The target was an N-acetyltransferase from Alphaproteobacteria.

Target sequence: MIDQTELRACSGDDLPGLKDLYAKAFPDEDLFPVVKELSGGDFPVLSIVATHAGEIVGHVAFTTCEVSPDGGEVSLLAPLCAAPRLHRQGIGSALVREGFKQLNEVGLSQVLVLGDPAYYSRFGFRPDDRIEPPYKLPDAWSEAWQSVQLRPDSAQTSGKLLVPPPWDSKALWAP

Starting nanobody, numbered sequentially along the chain: QVQLQESGGGLVQPGGSLRLSCAASGTTVKTNFMGWYRQAPGKERELVASIISIGSIVYAESVEGRFTISRDNVKNTLYLQMNSLKPEDTAMYYCRDRDHDSWGQGTQVTVSS

A model of the two together, with the target as the first chain:
């Protein structure tokens, strides 16, 4: 097999490839500025890229966030981006599963996502009623705010999600 | 009243490409929780691709790498670029605006040799 997809930690050298990825995946969206801000700051972000023949074809980020008032830490899965690939499927799934593995290794076990339940349920995500998002979501999105415990016996944190500045904009959470 | 109108379906041979369009009125595709779904005969409607305002695009595993969801905020239109089409992609394709729980009427895609 001469054609392999590799997963690795994102680095600052990846920003041009990420710009290309997000422009192709979201051609009329302005999501790359958030990705760049997450990469450029001192934020607790696990950032993973998928590469194929040296080209970036996928990206996922997990941001460690505090929860008020409990003071626990949880991980926010956002963004998740996968480019079309002619010979492989499941790049998005592979990125999420690798991220879960690495979060487990550092002791984080509670992950949140705002995303389509039809996709995210495959990773064990279920609608969350323990963590309040930083901004009120439309009622129509209530099932899209989801969480998963990476270990079934791990402690669950409840409260309000405190996000770092790149995520602290109402427009990112609601129309 | 939200209205969603799909177009771009048709008959195509395996390996071919199509681009579906969903023109929206009474709503804004730029900021909404939007998606493409499909329904094959005798099956339930299933997710194909979706996009939400916090920068998450997801694809059904069966179409990942072949299909691309996008939107044109000037034309207020949601797109689905479908490449490397297979007979199992044959279905009626629907656009959905989840903010308004609204569906389009659908456009038929048929992949046949």
């Amino acid at each position: 097999m001469i054609d392999q997809t590799e997963l690795r930690a994102c680095s600052g050298d990846d920003l041009p490839g990420l710009k290309d990825l997000y422009a192709k995946a979201f051609p009329d969206e302005d999501l790359f500025p958030v990705v760049k801000e997450l990469s450029g700051g001192d934020f607790p972000v696990l950032s993973i890229v998928a590469t194929h023949a040296g080209e970036i074809v996928g990206h996922v980020a997990f941001t460690t966030c505090e929860v008020s008032p409990d003071g626990g830490e949880v991980s926010l899965l956002a963004p998740l981006c996968a480019a079309p690939r002619l010979h492989r499927q499941g790049i998005g799934s592979a990125l999420v599963r690798e991220g879960f593995k690495q979060l487990n290794e550092v002791g984080l076990s509670q992950v949140l996502v705002l995303g389509d339940p039809a996709y995210y349920s495959r990773f064990g995500f279920r609608p969350d009623d323990r963590i309040e998002p930083p901004y009120k979501l439309p009622d129509a999105w209530s099932e899209a705010w989801q969480s998963v415990q990476l270990r079934p016996d791990s402690a669950q944190t409840s409260g309000k999600l405190l996000v770092p500045p790149p995520w602290d904009s109402k427009a990112l959470w609601a129309p | 009243q939200v209205q969603l109108q799909e177009s771009g379906g048709g008959l195509v041979q395996p390996g071919g490409s199509l681009r579906l369009s969903c023109a929206a009125s009474g709503t804004t595709v730029k900021t909404n929780f939007m998606g493409w779904y499909r329904q094959a005969p005798g099956k339930e409607r299933e997710l194909v691709a979706s996009i939400i305002s916090i920068g998450s695009i997801v694809y059904a595993e069966s179409v990942e790498g072949r299909f691309t969801i996008s939107r044109d905020n000037v034309k207020n239109t949601l797109y689905l670029q479908m490449n490397s089409l297979k007979p199992e992609d044959t279905a009626m394709y629907y656009c959905r605006d989840r903010d308004h729980d609204s569906w389009g009427q659908g456009t038929q895609v048929t992949v046949s040799s």

None of these binders was made or assayed, and all structures and binding effects were computed.

The first candidate was V58W in CDR2, where the binder's valine rested against target Y119 and Y120. Against the target, the V58W form was predicted to perform far worse than the starting design, which remained the incumbent. No reliable bound arrangement emerged. The indole was probably too large for the space beside the tyrosines.

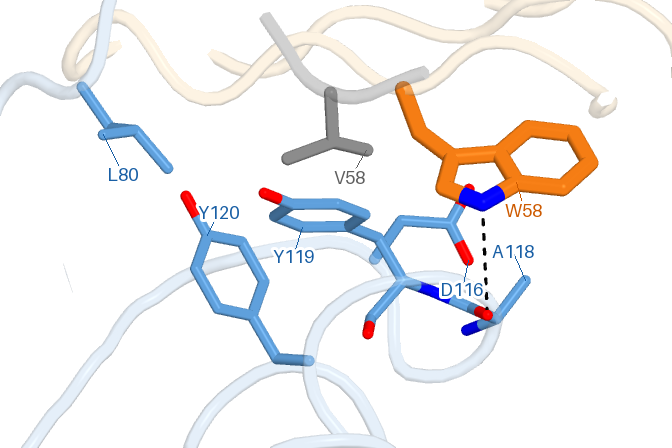
V58W beside target Y119 and Y120, with the old side chain gray, the new one orange and target residues blue. Throughout, dashed lines are the polar contacts of just the one model drawn; the discussion ignores those that don't recur across predictions.

D99N changed a CDR3 aspartate that lay against target W141 and hydrogen-bonded to it. The replacement made predicted binding much weaker, and the complex could not be modelled with confidence. Asparagine is nearly the same size as aspartate, which suggested that the charge or hydrogen-bond accepting ability of the carboxylate mattered.

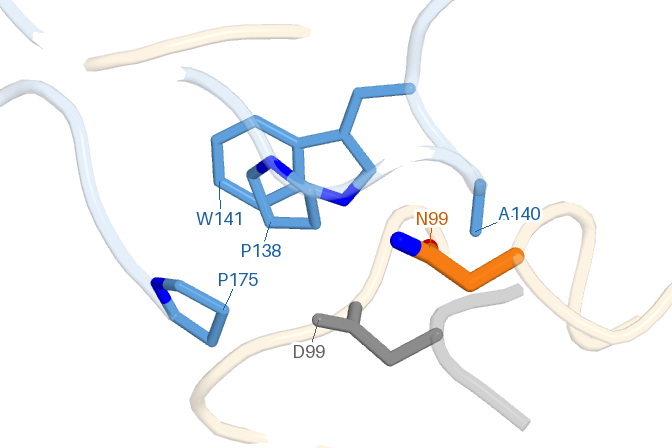
D99N near target P138, A140, W141 and P175.

S56F replaced a CDR2 serine that only grazed target F26, L80, L114 and Y120. It left the nanobody a weaker predicted binder, with no dependable placement on the target. Light contact with several neighbours may have meant an enclosed site with little room for a ring.

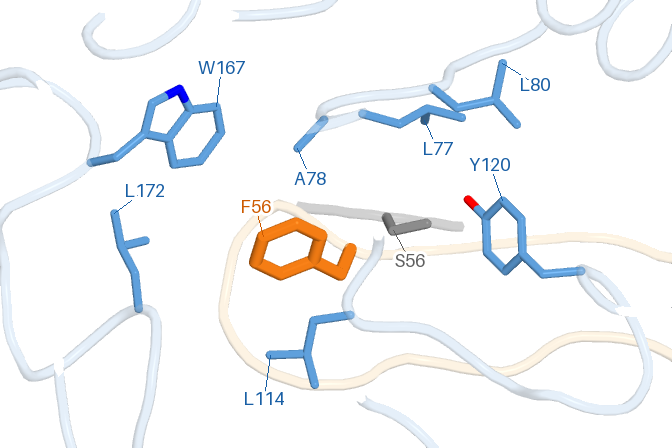
S56F among target L80, L114, Y120 and W167.

S53F changed another CDR2 serine, this one in slight contact with target W141 and A171 through A174. With S53F applied, predicted binding stayed about flat, and the replacement was not kept. The ring settled against target W141 and L172, but the contacts did not explain why this added packing brought no gain.

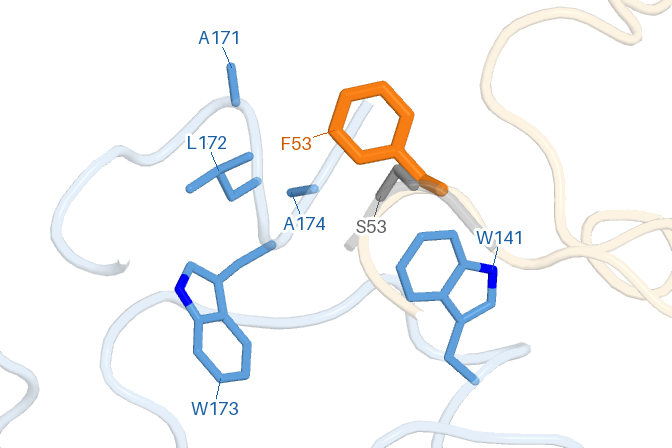
S53F beside target W141, A171, L172 and W173.

S50R replaced a CDR2 serine that sat against target D116 and hydrogen-bonded to it. The S50R form was predicted to perform far worse than the incumbent, and its bound position was uncertain. Although arginine could pair with aspartate in principle, it was probably too long for a gap that serine already spanned.

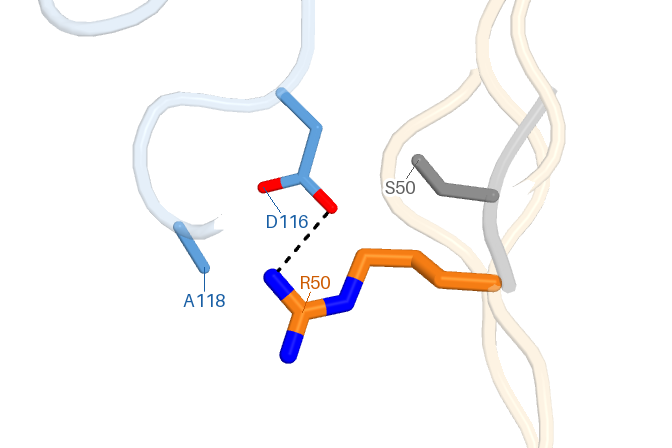
S50R next to target D116 and A118.

S50I exchanged the same serine, the partner of target D116, for a branched hydrocarbon. This made computed binding much weaker and gave no trustworthy complex. Together, the two replacements suggested that the site needed a small polar side chain able to donate a hydrogen bond at close range.

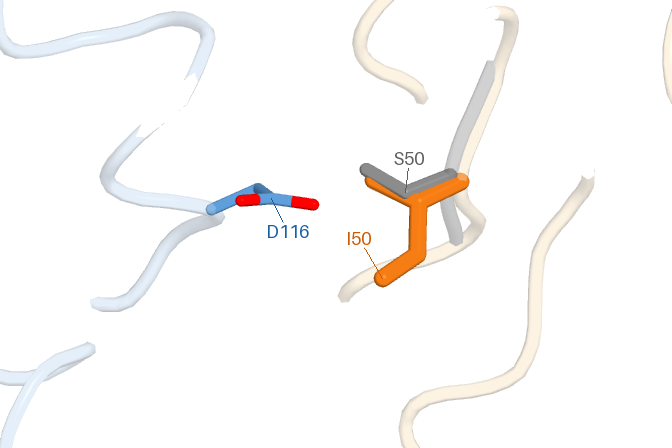
S50I laid onto the earlier design's pose, beside target D116.

V58I added one carbon to the binder valine lying against target Y119 and Y120. It left the nanobody a far weaker predicted binder, without a convincing bound structure. As with tryptophan, crowding was a plausible cause, here from even a small increase in branched bulk.

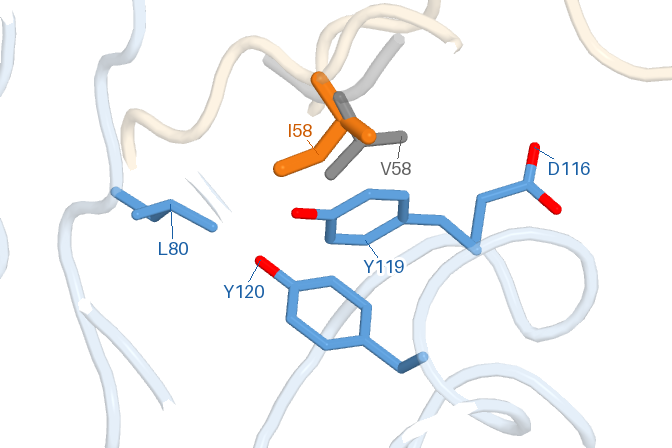
V58I among target L80, D116, Y119 and Y120.

I51T shortened a CDR2 isoleucine that leaned on target F26. With this replacement, expected binding stayed about level, and the incumbent was retained. The threonine only brushed F26. Binder N32, F33 and L47 gained contact with target W141, G115 and Y119, respectively, while binder T31 lost target P175 and binder I54 lost target L172. These shifts may have roughly cancelled.

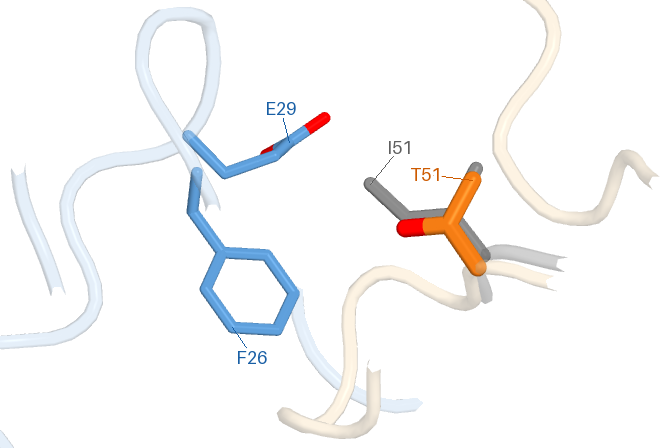
I51T near target F26 and E29.

I54W enlarged a CDR2 isoleucine nestled against target L114, L172 and W173. The I54W form was modelled as performing far worse than the incumbent, and it could not be placed reliably. The pocket was hydrophobic, but probably could not accommodate a rigid double ring.

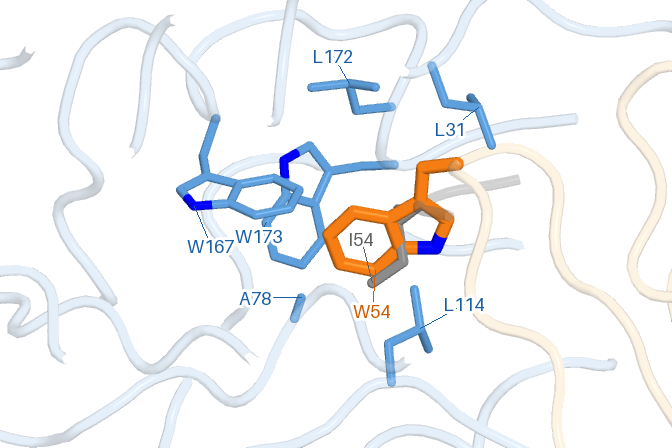
I54W among target L114, W167, L172 and W173.

I54M put an unbranched side chain in place of the same isoleucine, by target L114, L172 and W173. It made predicted binding stronger, and the candidate became the incumbent. Methionine contacted target L76, L114, W167 and W173, and its backbone hydrogen-bonded to that of L172. Binder S53 gained packing and a hydrogen bond to the backbone at target W173, while binder S56 bonded to the backbone of target L114. The flexible chain probably reached deeper into the pocket and let the loop settle.

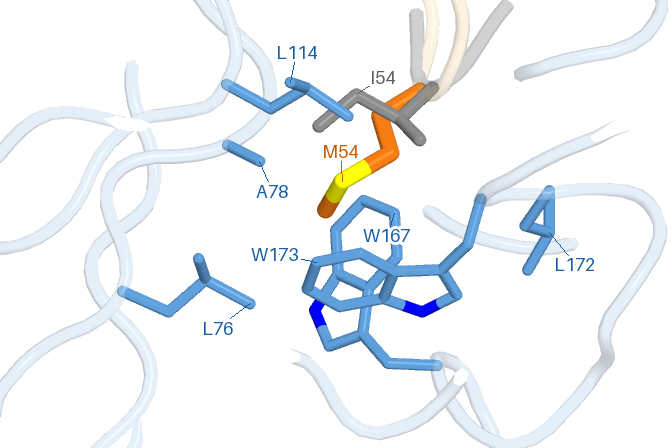
I54M among target L76, L114, W167, L172 and W173.

F33I, made on the I54M incumbent, replaced a CDR1 ring lying against target D116 and W141. It left the nanobody a much weaker binder in the prediction, with no credible docked arrangement. Isoleucine likely could not reproduce the broad, flat surface that phenylalanine offered the tryptophan.

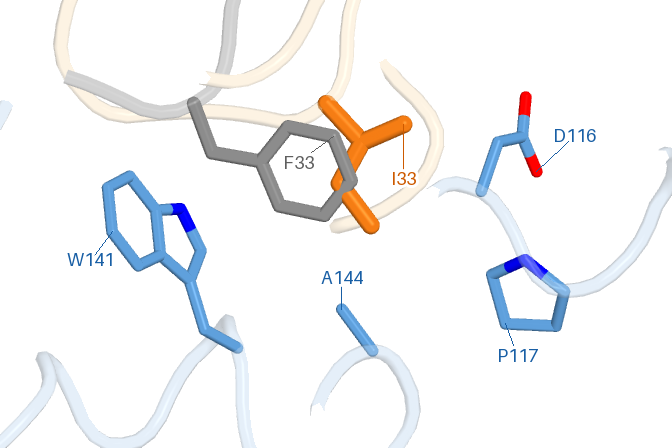
F33I beside target D116, P117, W141 and A144.

M54F replaced the binder methionine that touched target L76, L114, W167 and W173. With M54F applied, predicted binding went down. The ring met target L31, V34, W167 and L172 instead, and the backbone bond to L172 disappeared. Binder S53 also lost its bond to target W173, and binder I51 lost contact with target E29. As with tryptophan, a rigid aromatic seemed to fit this pocket less well than methionine.

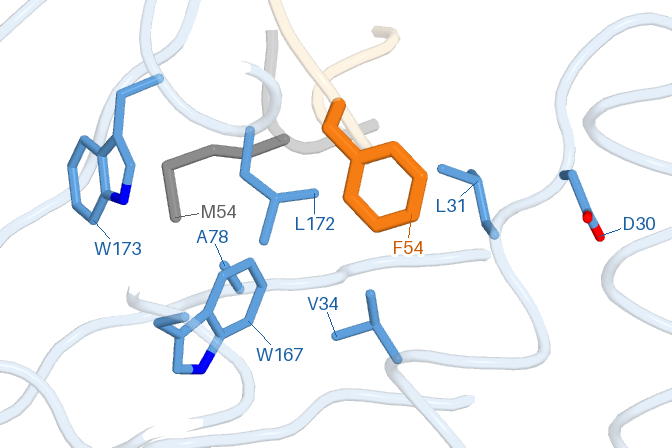
M54F among target L31, V34, W167 and L172.

V58E put a charge at the binder valine that now touched target D116, Y119 and Y120. The V58E form was predicted to perform worse than the incumbent. Glutamate kept contact with both tyrosines and hydrogen-bonded to Y120. Target D116 gained a hydrogen bond from binder Y37 but lost the one from S50, and among other shifts, binder I52 lost contact with target W141. Glutamate may have bent to fit more readily than isoleucine or tryptophan, while paying for a negative charge near D116.

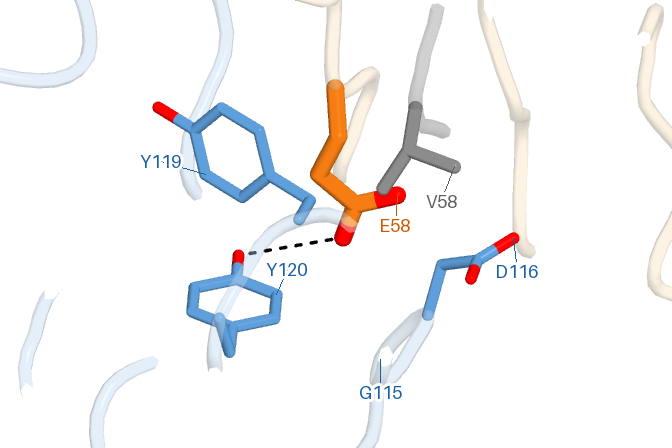
V58E beside target G115, D116, Y119 and Y120.

G55P replaced a CDR2 glycine that scarcely reached target F26 and L31. It made predicted binding much stronger, and I54M+G55P became the incumbent. Proline fitted against target Y22, F26, L31, V35 and P79. Binder K30 and F33 gained contact with target E29 and G115, respectively, and binder Y37 hydrogen-bonded to target D116. Binder I51 gave up target E29, and binder S53 lost its packing with target W141 and its bond to W173. The proline ring probably filled a hydrophobic hollow, and may also have stiffened the loop in its bound shape.

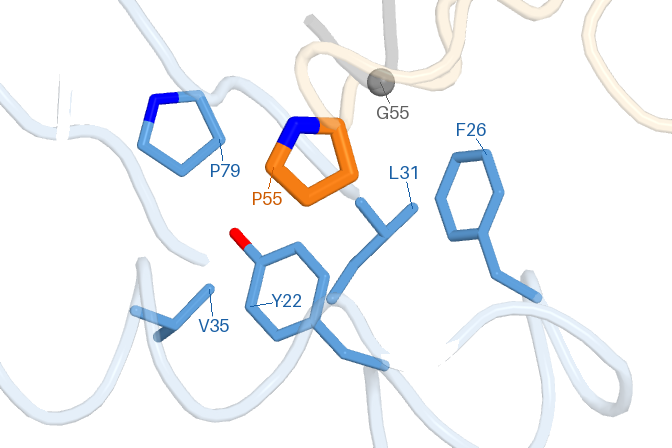
G55P among target Y22, F26, L31, V35 and P79.

S53T added a methyl group to the CDR2 serine, which in this incumbent hydrogen-bonded to target E29. It left the nanobody a weaker predicted binder and was not kept. Threonine lost that bond and only skimmed target E29, L31, A171 and L172. Binder M54 and P55 gained some packing, but binder K30 lost its hold on target D28 and E29, and binder D99 lost target P175. Because phenylalanine had been tolerated here in the starting loop, branching near the backbone or loss of the newer hydrogen bond seemed a likelier cause than size alone.

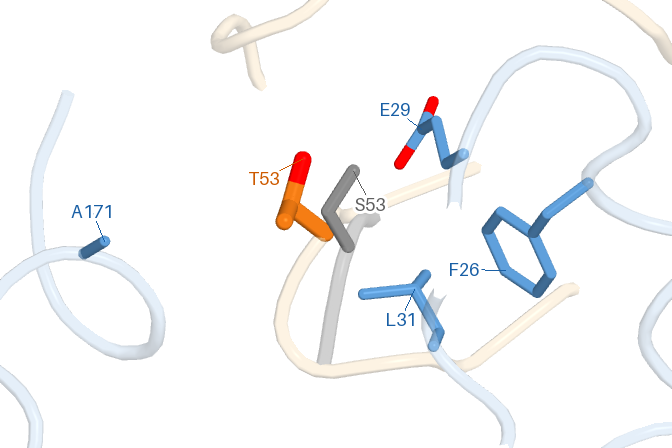
S53T near target F26, E29, L31 and A171.

The best design overall was I54M+G55P, which had a confidently modelled interface and was predicted to bind far better than the starting nanobody.

Final sequence: QVQLQESGGGLVQPGGSLRLSCAASGTTVKTNFMGWYRQAPGKERELVASIISMPSIVYAESVEGRFTISRDNVKNTLYLQMNSLKPEDTAMYYCRDRDHDSWGQGTQVTVSS

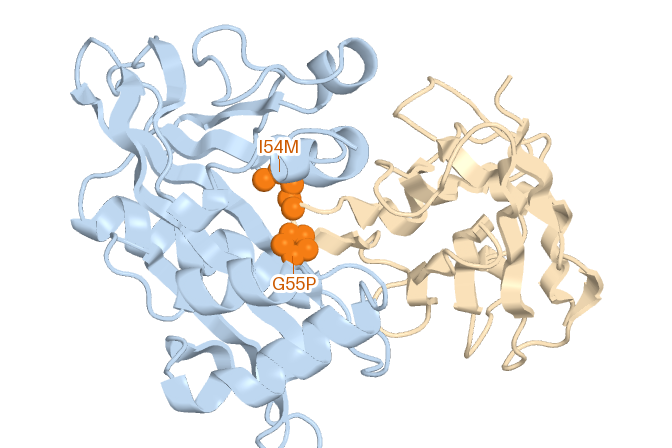
The whole final complex, with the target pale blue, the binder pale orange and the I54M and G55P side chains as orange spheres.

The predictions favored a binder whose CDR2 closely matched the target's hydrophobic surface. Binder position 54 did best with flexible methionine against target L114, W167 and W173, and position 55 with compact proline against target Y22, F26, L31, V35 and P79. Position 58 favored a small valine beside target Y119. Around this core, target D116 was held by hydrogen bonds from binder S50 and Y37 and a salt bridge from R98, although of these only S50 was varied. Target W141 was best served by an aromatic ring at binder position 33 and a carboxylate at 99.

The predictions argued against aromatic rings at binder positions 54, 56 and 58, extra bulk or negative charge at 58, long or hydrophobic side chains at 50, and threonine at 53 in the final loop. Even the conservative V58I and D99N carried large predicted costs, so this target appeared to reward exact shape and polar pairing more than general chemical resemblance.